# Mutating an antibody against the GABPα PNT domain

A single tryptophan stands out among the aliphatic, polar and charged side chains of a largely helical site on our target, the PNT domain of human GA-binding protein alpha chain. Everything said here about binding, structures and outcomes alike, comes from computational prediction rather than measurement.

Target sequence: AALEGYRKEQERLGIPYDPIQWSTDQVLHWVVWVMKEFSMTDIDLTTLNISGRELCSLNQEDFFQRVPRGEILWSHLELLRKYV

Starting antibody Fv: VH: QITLKESGPTLVKPTQTLTLTCTFSGFSLSDGVGSDSWIRQPPGKALEWLASIFLTEYIFYNPSLKSRLTVTKDTSKNQVVLTMTNMDPVDTATYYCARMKGLKFDYWGQGTLVTVSS VL: DIQMTQSPSSLSTSVGDRVTITCRASQDIRNSLAWYQQKPGKAPKLLIYDASTLQSGVASRFSGSGSGTDFTFTISSLQPEDVATYFCQQTRSYPFTFGQGTKLEIK

Structure prediction before any mutation:
């Protein structure tokens, strides 16, 4: 369900399936999409003004230091990466 | 080529509501990867960020002005609209729309001067 | 809010001179800083982002350095067309804030 929802956005906008290939704007698009989809209001976008390559280089500990309330984002990222 | 153009009134009376429209050319808001921001500059003063809207209609407002601002997006017209209520002479400024990429403003409209006076 | 303070507020120098403008943030912004040029009656133009990365199409005489709270913008050899006001902007935290500007003139 969550995977298929974002796959539709990726197809519509030409966003690569593999997050490592994302530009900074594509990372931010993904974050905002997840926030809207899951009704999140407490994520600071400035913490994720990074490329897909940098995003994918973060281990779980590094990610949560950067984005303390990012559990849904992390889980969705792991899902996207698993099914590339 | 990407261009942005602000349109709306140039003179507004105190307490009235300002509505400004930013129209994009060379880039479609329905494509969704960019975002639009509104920034103003009072004569001779620093730029002040007002709001940013992302393609999913998620909006960030400057907290000091949040109660007065509304931003909406009309992808069919390739437009973003700023509404600012209860205008006061201190709100006199040049209002810009700008594309935000990676949280920086890489394309700007020419700006429109809005004067608030009785 | 993160306050951005520029120095000097104005500067008059000669064509060919090296120009240095500084920007101080009221708290650590790492490298989340951009520099803009604004000519009279015109919109700002992005020159530098992430403190030191030159925007595409911008002349190489422009450069930036610094991290944390102290940042420097440099024009290596001033040209007549560089007469403008220069602003820094932090992108570390909402609300995004700008410096008050440095007005650059030719003697």
């Amino acid at each position: 369900a969550a995977l298929e929802g974002y796959r539709k956005e990726q197809e519509r906008l030409g966003i690569p399936y593999d997050p490592i290939q994302w530009s900074t704007d594509q990372v931010l698009h993904w974050v905002v999409w997840v926030m809207k989809e899951f009704s999140m209001t407490d994520i600071d976008l400035t913490t994720l003004n990074i490329s897909g390559r940098e995003l994918c280089s973060l281990n779980q500990e590094d990610f949560f230091q950067r984005v303390p309330r990012g559990e849904i984002l992390w889980s969705h990222l792991e899902l996207l990466r698993k099914y590339v | 080529q990407i261009t942005l153009k602000e349109s709306g009134p140039t003179l507004v009376k105190p307490t009235q509501t300002l509505t400004l429209t930013c129209t994009f050319s060379g880039f479609s808001l329905s494509d969704g990867v960019g975002s639009d921001s509104w920034i103003r500059q009072p004569p001779g003063k620093a730029l002040e960020w007002l709001a940013s809207i992302f393609l999913t209609e998620y909006i960030f407002y400057n907290p000091s002005l949040k109660s007065r601002l509304t931003v909406t997006k009309d992808t069919s017209k390739n437009q973003v609209v700023l509404t600012m209520t209860n205008m006061d002479p201190v709100d006199t400024a040049t209002y810009y729309c700008a594309r935000m990429k990676g949280l920086k403003f890489d394309y700007w409209g020419q700006g429109t001067l809005v004067t608030v006076s009785s | 809010d993160i306050q951005m303070t520029q120095s000097p507020s104005s500067l008059s120098t000669s064509v060919g001179d090296r120009v240095t403008i500084t920007c101080r943030a009221s708290q650590d912004i790492r490298n989340s800083l951009a520099w803009y040029q604004q000519k009279p009656g015109k919109a700002p133009k992005l020159l530098i982002y992430d403190a030191s990365t030159l925007q595409s199409g911008v002349a190489s005489r422009f450069s930036g350095s610094g991290s944390g709270t102290d940042f420097t913008f440099t024009i290596s050899s001033l040209q007549p067309e560089d007469v403008a006001t220069y602003f820094c902007q932090q992108t570390r935290s909402y609300p995004f804030t700008f410096g008050q500007g440095t007005k650059l003139e030719i003697k």

The prefixes H: and L: mark the antibody's heavy and light chains, and unprefixed residues belong to the target. Numbering is sequential along each chain.

In the starting model, CDR-H1 meets Arg12 and Leu13, while aromatic residues of CDR-H2 cover Val32, Met35 and Leu45. CDR-H3 reaches Asp25, Leu28, Thr46 and Asn49, and CDR-L3 gathers around Thr46. Each round mutates the parent, meaning the best design so far, and is judged against it.

## 1. H:Lys101Arg

H:Lys101Arg, in CDR-H3, is predicted to be beneficial. Both side chains rest against Asp25, and elsewhere H:Val33 gains contact with His29. Arginine keeps the positive charge but spreads it over a flat guanidinium group, which may fit better beside the aspartate, although no new bond appears there. This design becomes the parent.

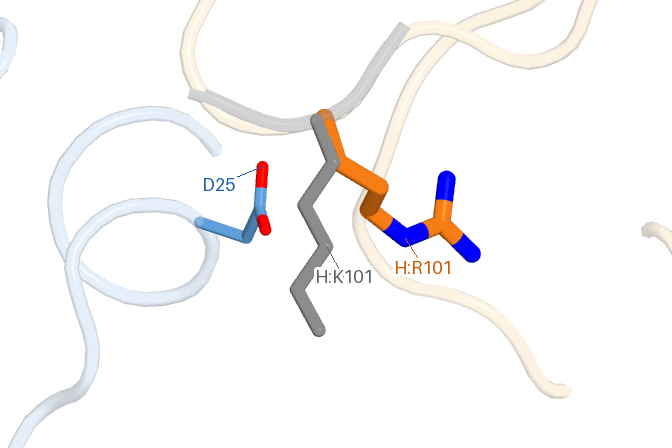
H:Lys101Arg beside Asp25, with the old side chain in gray, the new one in orange and the target residue in blue. Throughout, dashed lines are the polar contacts of just the one model drawn; the description keeps to bonds found in a majority of the models.

## 2. H:Arg101Asn

At the same position, H:Arg101Asn is predicted to be slightly deleterious. Asparagine still lies against Asp25. H:Glu57 loses a salt bridge to Lys36, while H:Tyr58 gains hydrogen bonds to the backbone of Met35 and Lys36, and L:Tyr94 meets Asp44. These gains may partly offset the loss, but the parent keeps arginine.

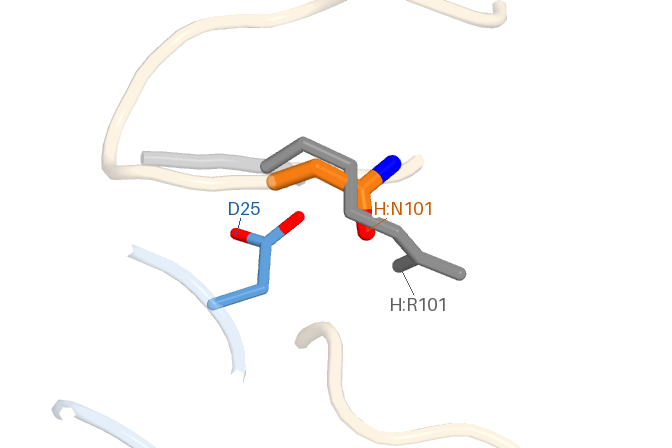
H:Arg101Asn next to target Asp25.

## 3. H:Phe54Trp

The CDR-H2 mutation H:Phe54Trp is predicted to be strongly deleterious. Phenylalanine sits against the hydrophobic pair Val32 and Leu45, whereas the tryptophan variant cannot be placed reliably on the target. The larger indole probably does not fit this space. Phenylalanine stays.

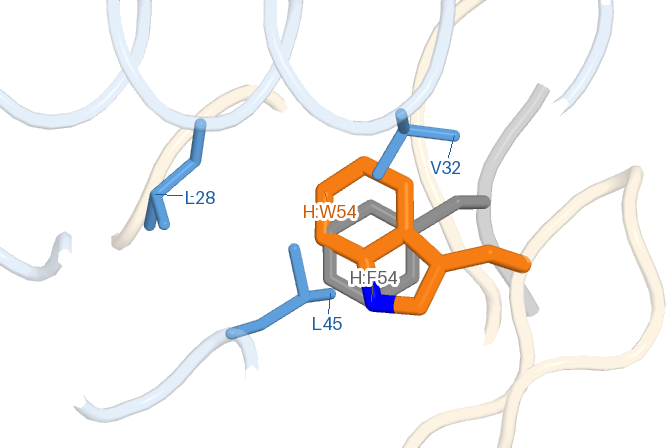
H:Phe54Trp with target Leu28, Val32 and Leu45.

## 4. H:Asp31Thr/L:Arg92Gly

Together, H:Asp31Thr/L:Arg92Gly are predicted to be strongly beneficial. In CDR-H1, threonine only grazes Leu13, as aspartate does. In CDR-L3, glycine preserves the hydrogen bond to Thr46, which comes from the antibody's backbone and needs no side chain. Elsewhere, H:Leu55 gains contact with Lys36.

These modest changes hardly explain so large an effect. Removing charges or letting a loop relax may help, but neither mutation can be credited alone. Both are carried forward.

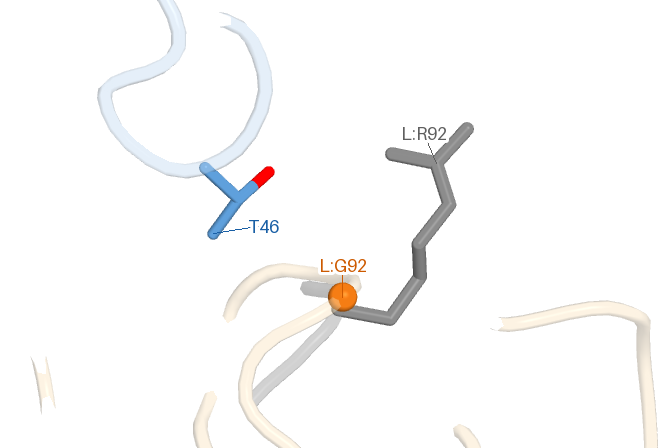
L:Arg92Gly beside target Thr46.

## 5. H:Gly102Tyr

A strongly deleterious effect is predicted for H:Gly102Tyr in CDR-H3. The glycine backbone hydrogen-bonds to Asp25 and Asn49, and with tyrosine no dependable model of the complex emerges. The loop likely runs too close to the target to admit a rigid, bulky ring. The parent is unchanged.

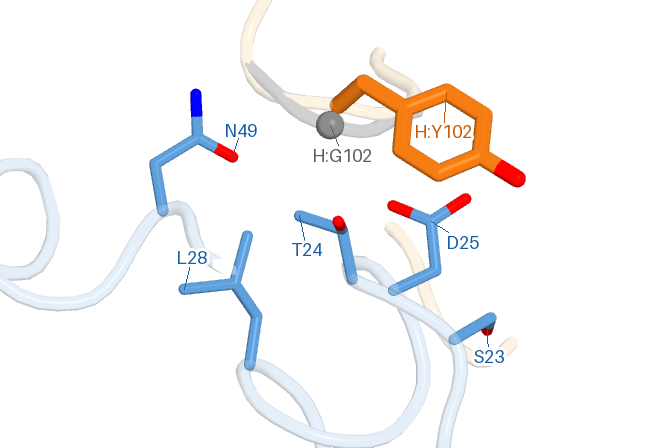
H:Gly102Tyr among target Ser23, Thr24, Asp25, Leu28 and Asn49.

## 6. H:Arg101Lys

The reversion H:Arg101Lys is predicted to be deleterious. Contact with Asp25 persists, but other loops shift: H:Val33 loses Ile15 and His29, H:Leu55 trades Val32 for Leu13, and H:Thr56 picks up Trp33 and Lys36.

As in round 1, arginine goes with better packing by H:Val33, which suggests an indirect effect on how the heavy chain sits. Charge alone cannot be the reason, since lysine shares it and uncharged asparagine costs little. Arginine is retained.

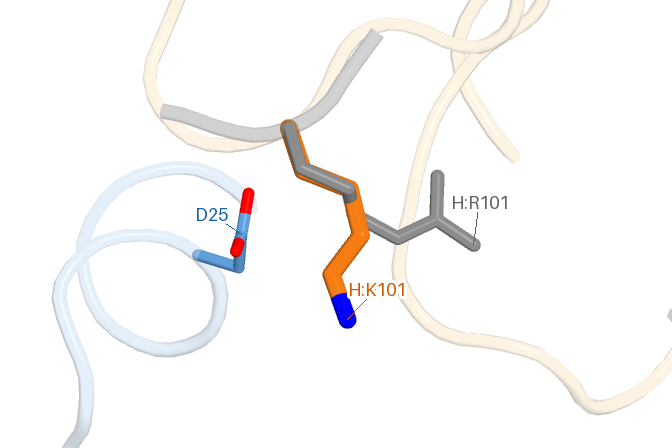
H:Arg101Lys alongside target Asp25.

## 7. L:Ser93Leu

In CDR-L3, L:Ser93Leu is predicted to be strongly deleterious. Serine merely brushes Thr46, and leucine makes only glancing contact with Asp44 and Thr46. Across the interface, H:Leu55 leaves Val32 and Lys36 for Leu13, H:Glu57 loses its packing against Lys36, and H:Thr56 meets Val32 and Trp33. The added bulk may shift the whole antibody while burying little surface itself. The mutation is dropped.

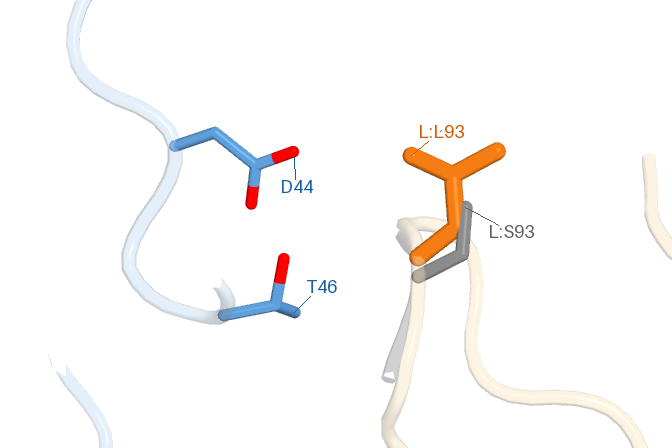
L:Ser93Leu near target Asp44 and Thr46.

## 8. H:Gly32Ile

H:Gly32Ile, in CDR-H1, is predicted to be neutral. Either residue only skims Leu13, so the new hydrophobic side chain seems to find little to cover. H:Glu57 packing against Lys36 and the L:Gly92 hydrogen bond to Thr46 both disappear, without an evident net cost. The parent keeps glycine.

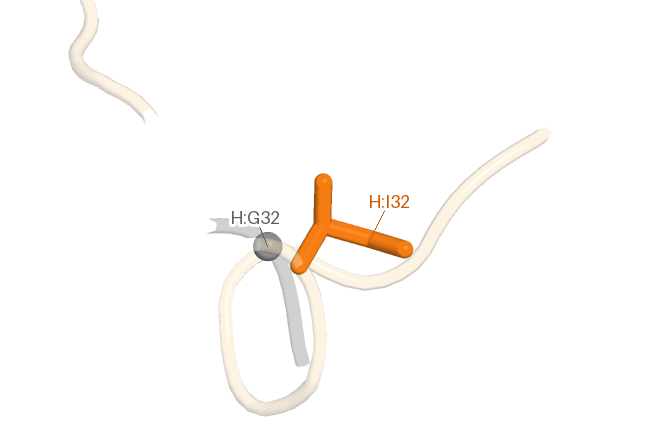
H:Gly32Ile, with no target residue near enough to be drawn.

## 9. L:Tyr94Phe

Removing a hydroxyl from CDR-L3 with L:Tyr94Phe is predicted to be beneficial. The parent's tyrosine makes only marginal contact with Asp44 and Thr46, whereas phenylalanine settles against Leu45 and Thr46. Without a polar tip that needs water or a hydrogen-bond partner, the ring can presumably lie closer to the leucine. The mutation joins the parent.

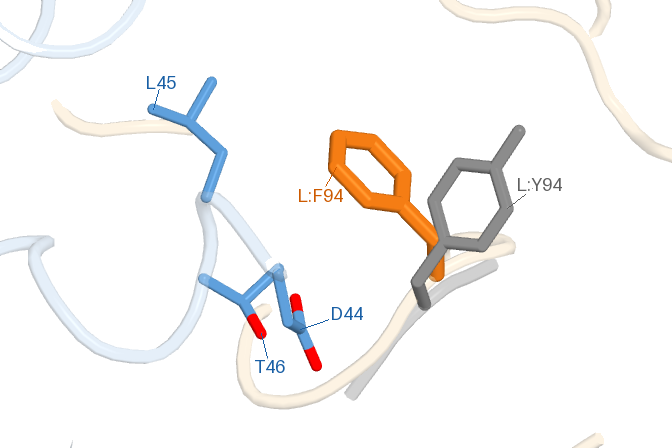
L:Tyr94Phe with target Asp44, Leu45 and Thr46.

## 10. H:Lys104Tyr

The prediction for H:Lys104Tyr, in CDR-H3, is beneficial. Lysine has no consistent contact with the target, and tyrosine just reaches Asn49. Meanwhile H:Tyr58 loses its hydrogen bond to the Met40 backbone, and H:Phe60 loses contact with Val32. The contacts do not account for the improvement, though the ring might support the loop's shape. Tyrosine is carried forward.

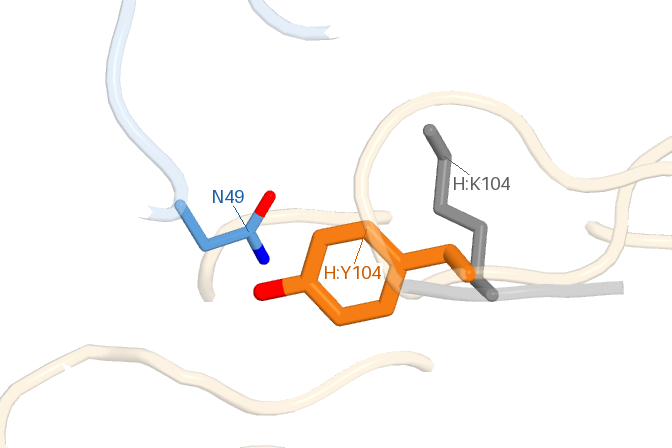
H:Lys104Tyr near target Asn49.

## 11. H:Gly102Lys/L:Thr91Leu

The pair H:Gly102Lys/L:Thr91Leu is predicted to be deleterious, with some uncertainty. H:Lys102 keeps the backbone hydrogen bond to Asp25, adds one to Asn49 and leans on Thr24. In CDR-L3, leucine remains at the fringe of Thr46 and Asn49, like threonine. H:Tyr58 regains Met40, and H:Phe60 regains Val32.

Flexible lysine seems easier to accommodate than the tyrosine of round 5, yet the added contacts bring no advantage. Neither mutation can be singled out for blame, and neither is kept.

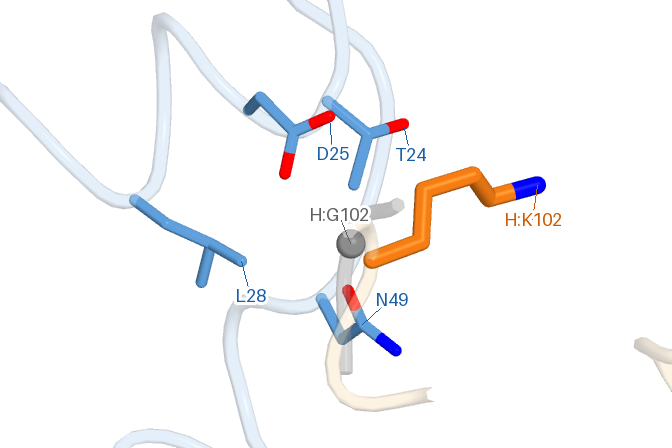
H:Gly102Lys among target Thr24, Asp25, Leu28 and Asn49.

## 12. H:Leu103Asn

H:Leu103Asn, in CDR-H3, is predicted to be strongly deleterious. Leucine nestles among Leu28, Thr46 and Asn49, and its backbone hydrogen-bonds to Asn49. With asparagine, the antibody's position becomes uncertain. Since the two side chains are broadly similar in size, the likely problem is a polar amide in a spot suited to hydrocarbon. Leucine stays.

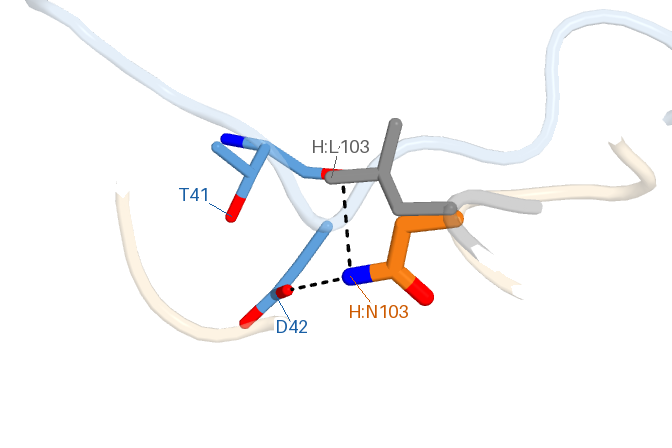
H:Leu103Asn, with the parent superimposed on the new pose and target Thr41 and Asp42 drawn.

## 13. H:Leu55Ser

In CDR-H2, H:Leu55Ser is predicted to be deleterious. Leucine lies along His29, Val32 and Lys36 on one face of a helix, while serine offers a hydrogen bond to His29 instead. H:Thr56 gains contacts with His29, Trp33 and Lys36, but H:Glu57 loses its salt bridge to Lys36. The new interactions apparently cannot replace the leucine's packing and the ion pair, so the parent stands.

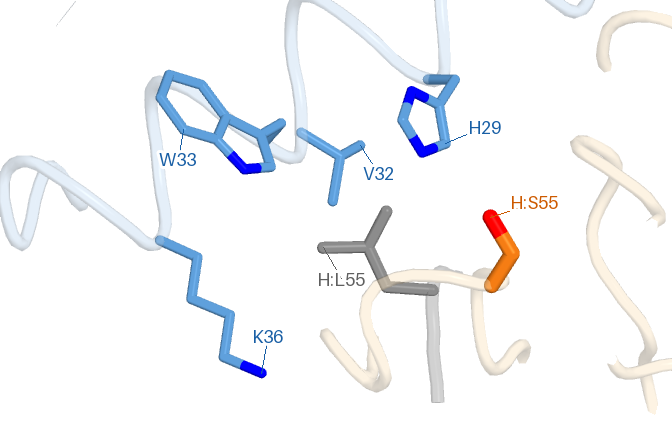
H:Leu55Ser facing target His29, Val32, Trp33 and Lys36.

## 14. L:Ser32Lys

A neutral effect is predicted for L:Ser32Lys in CDR-L1. Serine has no lasting target contact, whereas lysine hydrogen-bonds to the Asn49 backbone. The contacts of H:Tyr58 with Met40 and H:Phe60 with Val32 also return. The cost of immobilizing and partly desolvating a long, charged side chain may cancel these gains. Serine is retained.

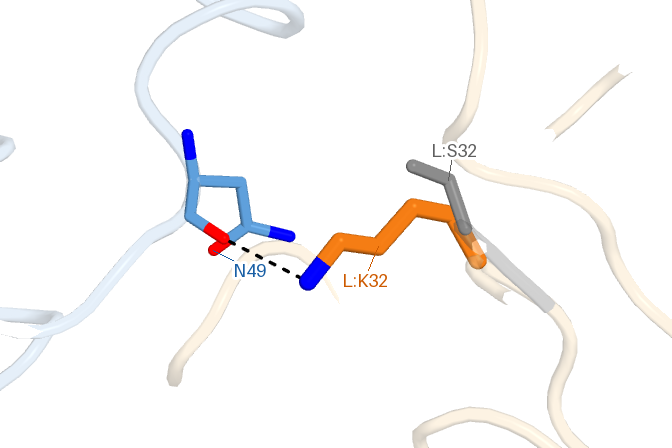
L:Ser32Lys beside target Asn49.

## The resulting design

The best design is the one from round 10. It carries H:Asp31Thr/H:Lys101Arg/H:Lys104Tyr/L:Arg92Gly/L:Tyr94Phe, a combination predicted to be strongly beneficial relative to the start, and its interface is modelled with confidence.

Final sequence: VH: QITLKESGPTLVKPTQTLTLTCTFSGFSLSTGVGSDSWIRQPPGKALEWLASIFLTEYIFYNPSLKSRLTVTKDTSKNQVVLTMTNMDPVDTATYYCARMRGLYFDYWGQGTLVTVSS VL: DIQMTQSPSSLSTSVGDRVTITCRASQDIRNSLAWYQQKPGKAPKLLIYDASTLQSGVASRFSGSGSGTDFTFTISSLQPEDVATYFCQQTGSFPFTFGQGTKLEIK

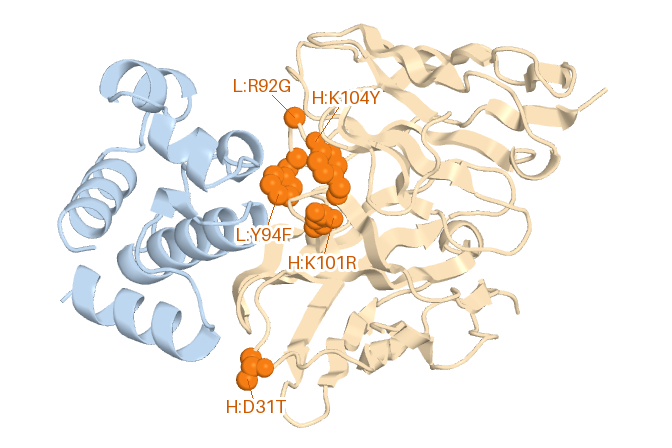
The final complex, with the target in pale blue, the antibody in pale orange and the side chains that differ from the start as orange spheres.

## What this target wants from a binder

The predictions favor well-fitted hydrophobic side chains at the core: H:Phe54 on Val32 and Leu45, H:Leu55 along His29, Val32 and Lys36, H:Leu103 against Leu28 and Thr46, and L:Phe94 on Leu45 and Thr46. H:Val33, H:Tyr58 and H:Phe60 extend this packing, although no round tests them.

The modelled polar contacts are a salt bridge from H:Glu57 to Lys36 and backbone hydrogen bonds from H:Ser30 to Arg12, H:Gly102 to Asp25, H:Leu103 to Asn49 and L:Gly92 to Thr46. In CDR-H3, the predictions prefer H:Arg101, the compact H:Gly102 and, for less evident reasons, H:Tyr104. H:Thr31 and L:Gly92 are supported only as a pair.

The predictions argue against extra bulk at H:Phe54, H:Gly102 and L:Ser93, and against polar replacements for H:Leu55 and H:Leu103. They favor preserving the fit of the hydrophobic core over adding contacts at its rim.